# Mutating a minibinder against an oxidized purine nucleoside triphosphate hydrolase

The target is an oxidized purine nucleoside triphosphate hydrolase from the PVC group of bacteria, possibly a single domain of the protein.

Target sequence: MKFSEIDWAQWRPRETATLMFIRMDGMVLLIRKLQGMGAGLINAPGGRVDPGETPRQGAIREAQEELKVTPYEPTEAGVLDFEFTNGYSLRCHVFTAATYDGIPTETPEAIPLWIDEREMPYNQMWADDRVWMPLVLANRKFHGRFLFEDEQMLGCEIDVAPRAGVELAS

Starting minibinder, 67 residues: MTEEERARRRLETLFEQFRQARERGSDPRWQESVFRLLERVISRYYRAYRDEEELERYLRVKEDYER

The site on the target combines nonpolar strand residues (M24, M27, I111, P112, L113, W114) with I103 and P104 in a loop. Its charged residues include D25, R32, E106, D116 and R118.

All structures and changes in binding here come from computation, not measurement. Every mutation is in the binder, and each mutant is compared with the reference, the best design up to that point.

## R29E and W30F

Q: What follows from reversing a charge and shrinking an aromatic ring in helix 2?

A: Computed binding goes up, and this mutant becomes the reference. Binder R29 sits near the like-charged target R32, whereas E29 forms a salt bridge with it and rests against target L113. F30 keeps tryptophan's contacts with target P104 and P112 but gives up those with target L29, L113 and W114. This comparison alone cannot divide the credit.

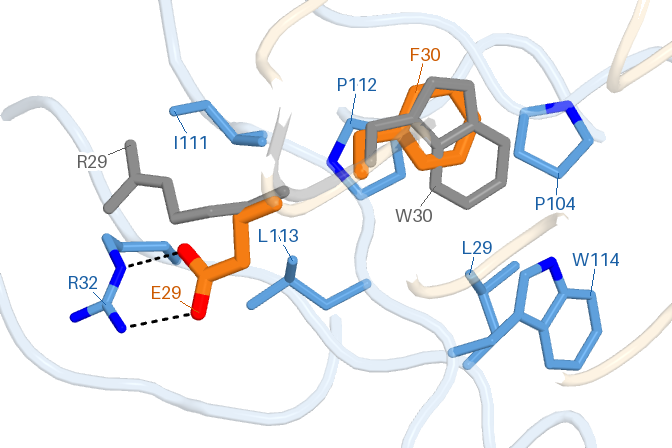
W30F and R29E near target R32, P104, P112 and L113, with old side chains gray, new ones orange and target residues blue. Dashes in these pictures mark polar contacts in a single prediction; the description keeps to bonds found in a majority of the models.

## F30I

Q: How does a branched aliphatic side chain compare with the ring at position 30?

A: Computed binding goes down sharply. F30 lies against target P104 and P112, while the isoleucine mutant cannot be placed reliably. Aromatic faces stack well on proline rings, so this spot probably needs a particular shape as well as hydrophobicity.

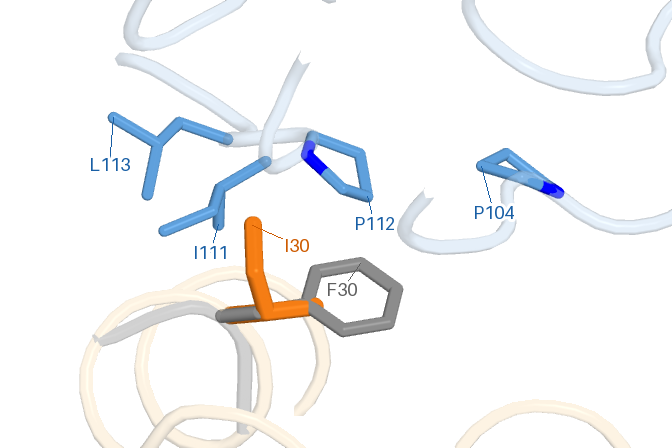
F30I laid onto the reference pose, beside target P104, I111, P112 and L113.

## R10K

Q: What does exchanging one positive residue for another in helix 1 do?

A: The mutation is computed to be favorable and is carried forward. Both side chains touch target M24 and form a salt bridge with target D25, so the contacts do not explain the gain.

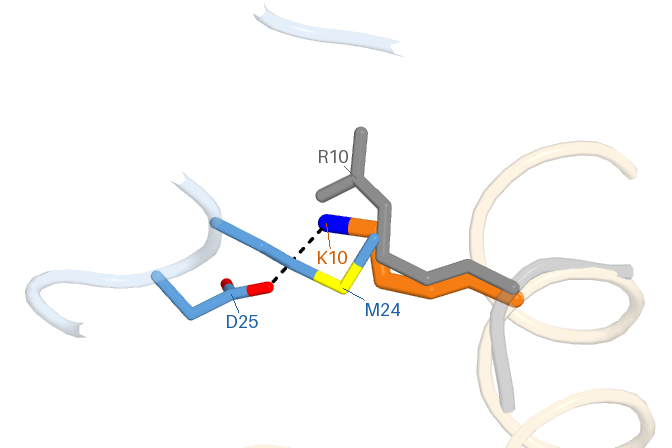
R10K beside target M24 and D25.

## Q17E, R24W, F30V and V41K

Q: How does the binder fare with these mutations across helices 1 and 2?

A: Computed binding drops a long way. E17 keeps glutamine's contacts, and W24 makes no lasting contact. K41 gains a salt bridge to target D25, but binder K10 loses its own. V30 only grazes target I111, P112 and L113. Given the F30I result, losing the ring is a plausible cause, though it is not isolated here.

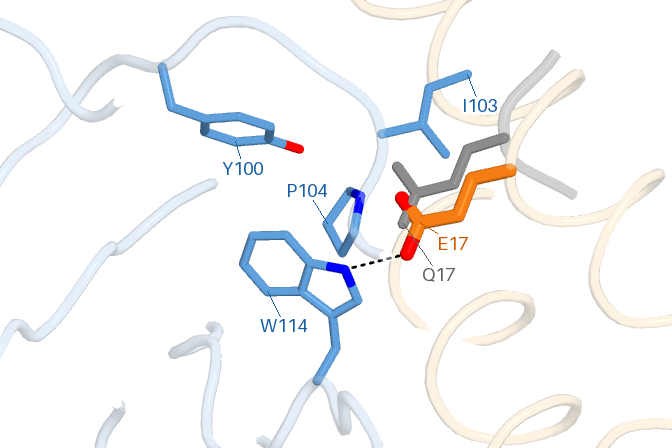
Q17E among target Y100, I103, P104 and W114.

## F30N and L37K

Q: What happens when two nonpolar residues in helix 2 become polar?

A: The pair is computed to be strongly unfavorable, and no dependable pose emerges. In the reference, F30 covers the target prolines and L37 sits against target M24, M27 and W114. An amide and a charged amine are probably poor partners for these nonpolar surfaces.

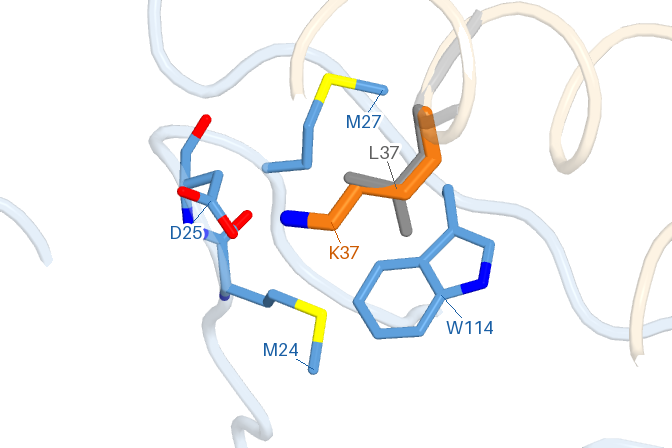
L37K laid onto the reference pose, near target M24, D25, M27 and W114.

## F30Y and Y65F

Q: What is the effect of adding a hydroxyl in helix 2 and removing one in helix 3?

A: Computed binding goes down. Y30 still meets both target prolines and adds a hydrogen bond to the P104 backbone, while position 65 has no stable contact either way. Binder K10, Q17 and Q20 gain contacts, and L37 loses target M24. The contacts give no clear reason for the decline, and gaining hydrogen bonds evidently does not guarantee improvement.

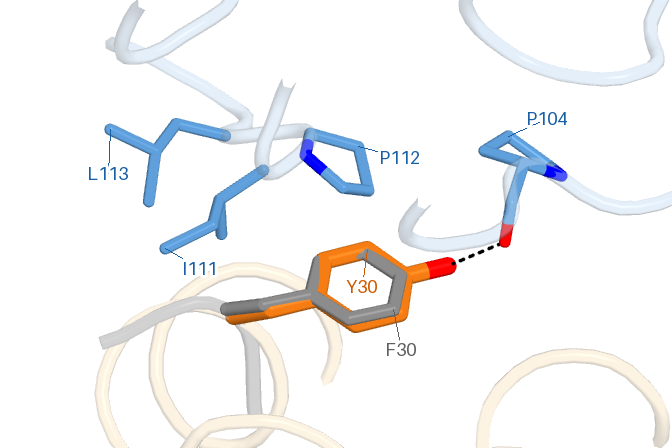
F30Y beside target P104, I111, P112 and L113.

## Q17L and R40T

Q: What comes of a leucine in helix 1 together with a threonine in helix 2?

A: Computed binding falls steeply. Binder Q17 lies against target I103 and P104 and hydrogen-bonds to W114, whereas L17 merely brushes W114. Binder R40 hydrogen-bonds to the target backbone at D25 and G26, touches M27 and forms a salt bridge with D116. The short T40 keeps none of this. Either loss could account for the result.

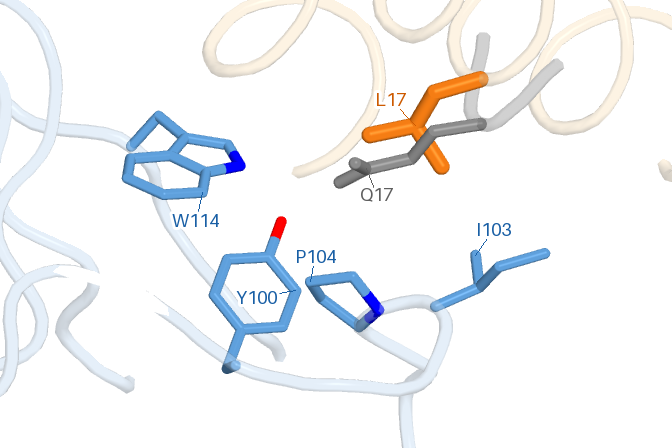
Q17L among target Y100, I103, P104 and W114.

## R24T and V34Y

Q: How do a smaller residue in helix 1 and a larger one in helix 2 fare?

A: Together they are computed to be highly unfavorable. Binder position 24 loses only a glancing contact with target T105. Y34 presses on target P104 and W114, where valine hardly reaches W114, but binder Q17 loses its P104 contact and its hydrogen bond to W114. The bulky ring may be crowding Q17 out.

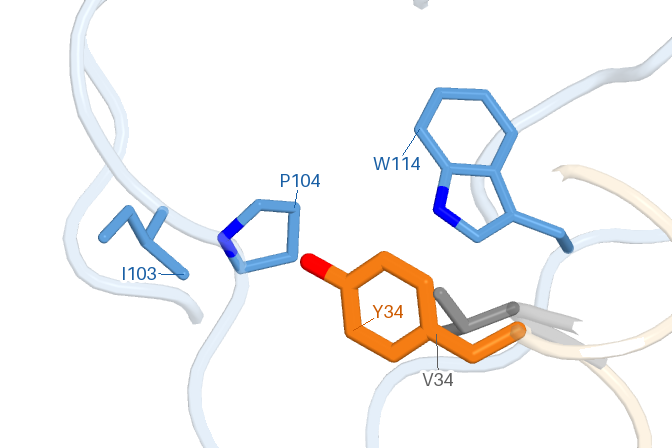
V34Y near target I103, P104 and W114.

## S33T and L37F

Q: What does extra bulk at these two helix 2 positions do?

A: Computed binding goes far down, and the binder adopts another pose. In the reference, S33 fits against target L113 and W114 and hydrogen-bonds to the W114 backbone. T33 instead skims target Q124, while F37 leaves leucine's patch for target L113, I115 and P121. The original arrangement may lack room for one or both.

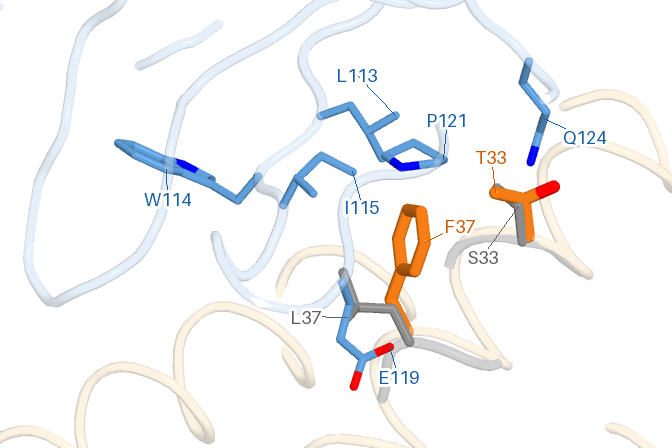
L37F and S33T with the old binder laid onto the new pose, near target L113, W114, I115, P121 and Q124.

## L14V, R22M, R24A and D27G

Q: What results from three mutations in helix 1 and a glycine in the following loop?

A: Computed binding rises, and all four enter the reference. V14 touches target M24 more lightly than leucine, and neither M22 nor A24 holds a contact. G27 keeps the backbone hydrogen bond to target E106 but loses I111. Elsewhere, binder Q20 gains target I103, F30 gains target E106, and R40 loses its bond to target G26. These mixed shifts point to no single cause.

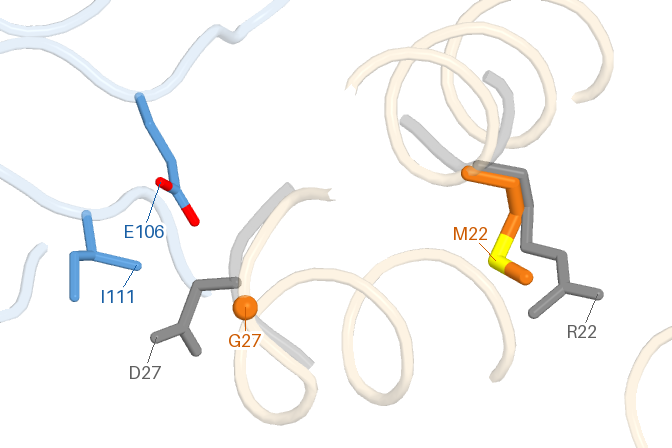
D27G and R22M, shown with target E106 and I111.

## T13S and G27D

Q: What if helix 1 loses a methyl group and the loop regains its aspartate?

A: The pair is computed to be favorable and is kept. S13, like threonine, only grazes target I103. D27 retains the backbone bond to target E106 and recovers the I111 contact, while binder F30 loses E106. The restored packing may help, but its effect cannot be separated from that of T13S.

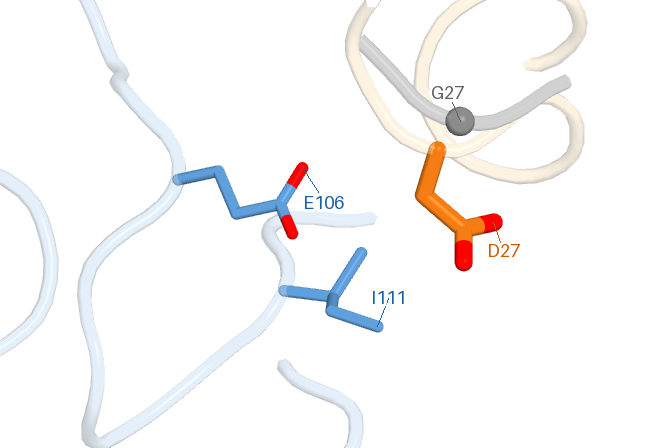
G27D beside target E106 and I111.

## K10R, Q17K, S33L and R44D

Q: How do these changes of charge and size in helices 1 and 2 play out?

A: Computed binding goes down heavily, with no trustworthy pose. Binder R44 pairs with target D25 in the reference, so an aspartate there is likely to be repelled. Q17K and S33L also replace both hydrogen-bond partners of target W114, and K10R undoes a favorable mutation. Any of these may contribute.

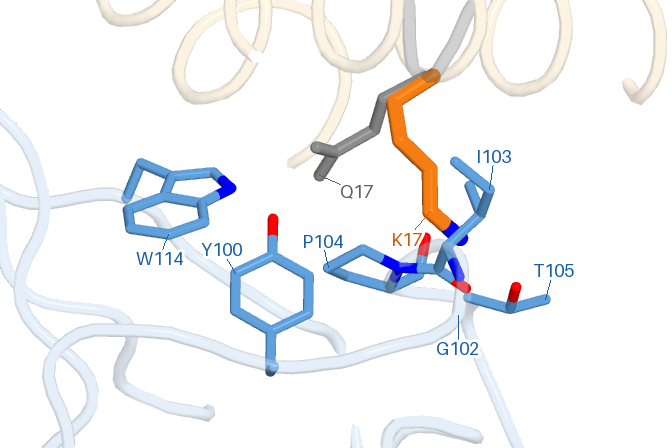
Q17K laid onto the reference pose, near target Y100, I103, P104 and W114.

## Q17L and S33Y

Q: What happens with leucine in helix 1 and tyrosine in helix 2?

A: The combination is computed to be very unfavorable, and the binder's placement becomes uncertain. Leucine cannot reproduce the Q17 hydrogen bond to target W114, and tyrosine is probably too large for serine's place by the W114 backbone. The two effects are not separated.

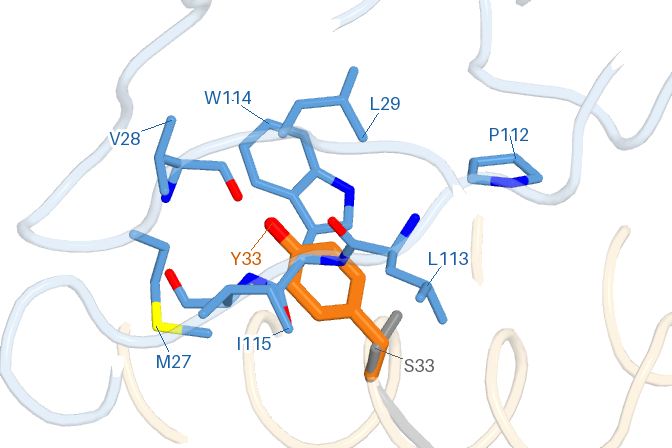
S33Y laid onto the reference pose, near target M27, P112, L113 and W114.

## K10M, V14L, E16K and F30M

Q: What do three helix 1 mutations and a methionine at position 30 produce?

A: Computed binding drops greatly, and the pose changes. M10 loses the salt bridge to target D25 and settles on target M24, M27 and W114. L14 also meets W114, and K16 loses a faint contact with target I103. M30 leaves target P112, only brushing R32, I42 and Q124. Losing both the charge pair and the ring may let the binder slide.

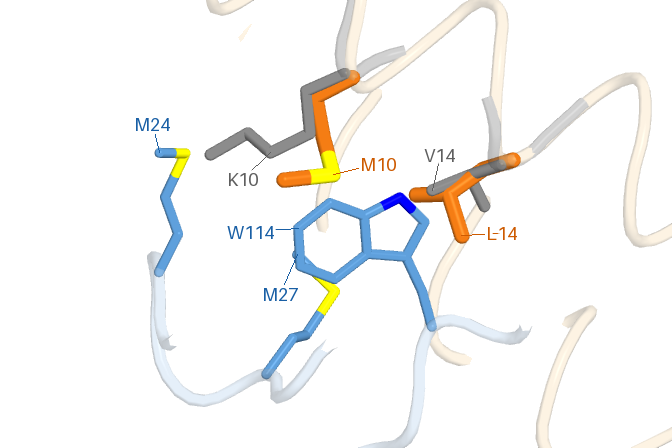
K10M and V14L with the old binder laid onto the new pose, near target M24, M27 and W114.

## E29R

Q: What does returning position 29 in helix 2 to arginine do on its own?

A: Computed binding is essentially unchanged, and the reference keeps E29. Arginine gives up the salt bridge to target R32 and the contact with L113, and brings like charges together. Water may screen these charges. The result suggests that W30F drives the gain in the first mutant, although the surrounding sequence now differs.

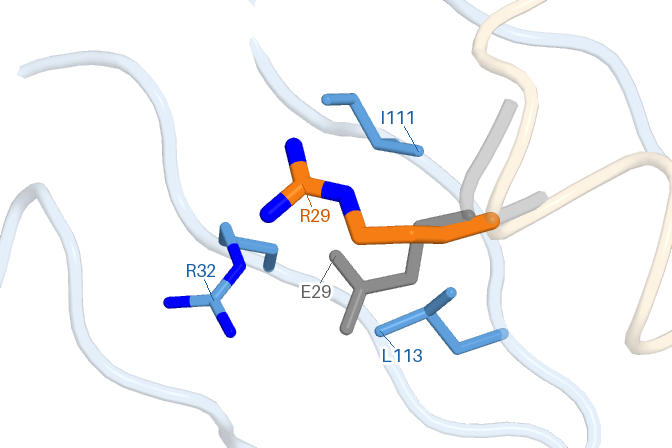
E29R beside target R32, I111 and L113.

## Q17V, E29M, S33M and L37M

Q: How does the binder fare with valine in helix 1 and three methionines in helix 2?

A: This mutant is computed to be strongly unfavorable and has no reliable pose. Neither V17 nor M33 can supply the original hydrogen bonds to target W114, and M37 alters the side chain covering target M24 and M27. Since position 29 tolerates a charge reversal, the other three mutations are likelier causes.

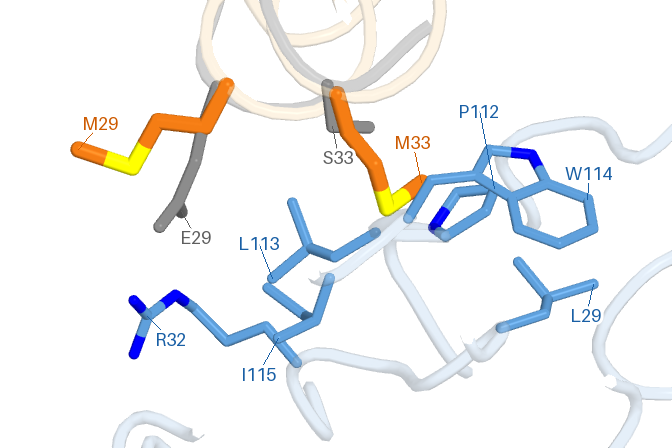
S33M and E29M laid onto the reference pose, near target R32, P112, L113 and W114.

## The best design and what this target wants

The best design is the reference established by T13S and G27D. It differs from the start by R10K, T13S, L14V, R22M, R24A, R29E and W30F, and its computed binding is much higher, with a confidently predicted interface.

Final sequence: MTEEERARRKLESVFEQFRQAMEAGSDPEFQESVFRLLERVISRYYRAYRDEEELERYLRVKEDYER

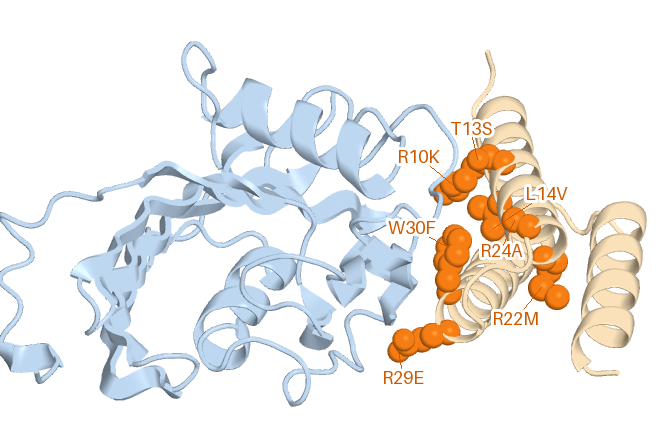
The final complex, with the target pale blue, the binder pale orange and side chains that differ from the start as orange spheres.

The predictions favor a binder that surrounds target W114 with a glutamine at position 17 and a small serine at 33 for hydrogen bonds, plus a leucine at 37 that also covers target M24 and M27. Support for these three comes from contacts and combined mutations. At position 30, beside target P112, they favor phenylalanine.

Around target D25, the predictions favor positive side chains: lysine over arginine at 10, and arginines at 40 and 44, though those two are never varied alone. Binder position 29 accepts either glutamate or arginine.

They argue against aliphatic or small polar residues at 30, extra bulk at 33 or 34, a charge or ring at 37, nonpolar residues at 17, and an acid facing target D25. Of these warnings, only the one against isoleucine at 30 rests on a single mutation.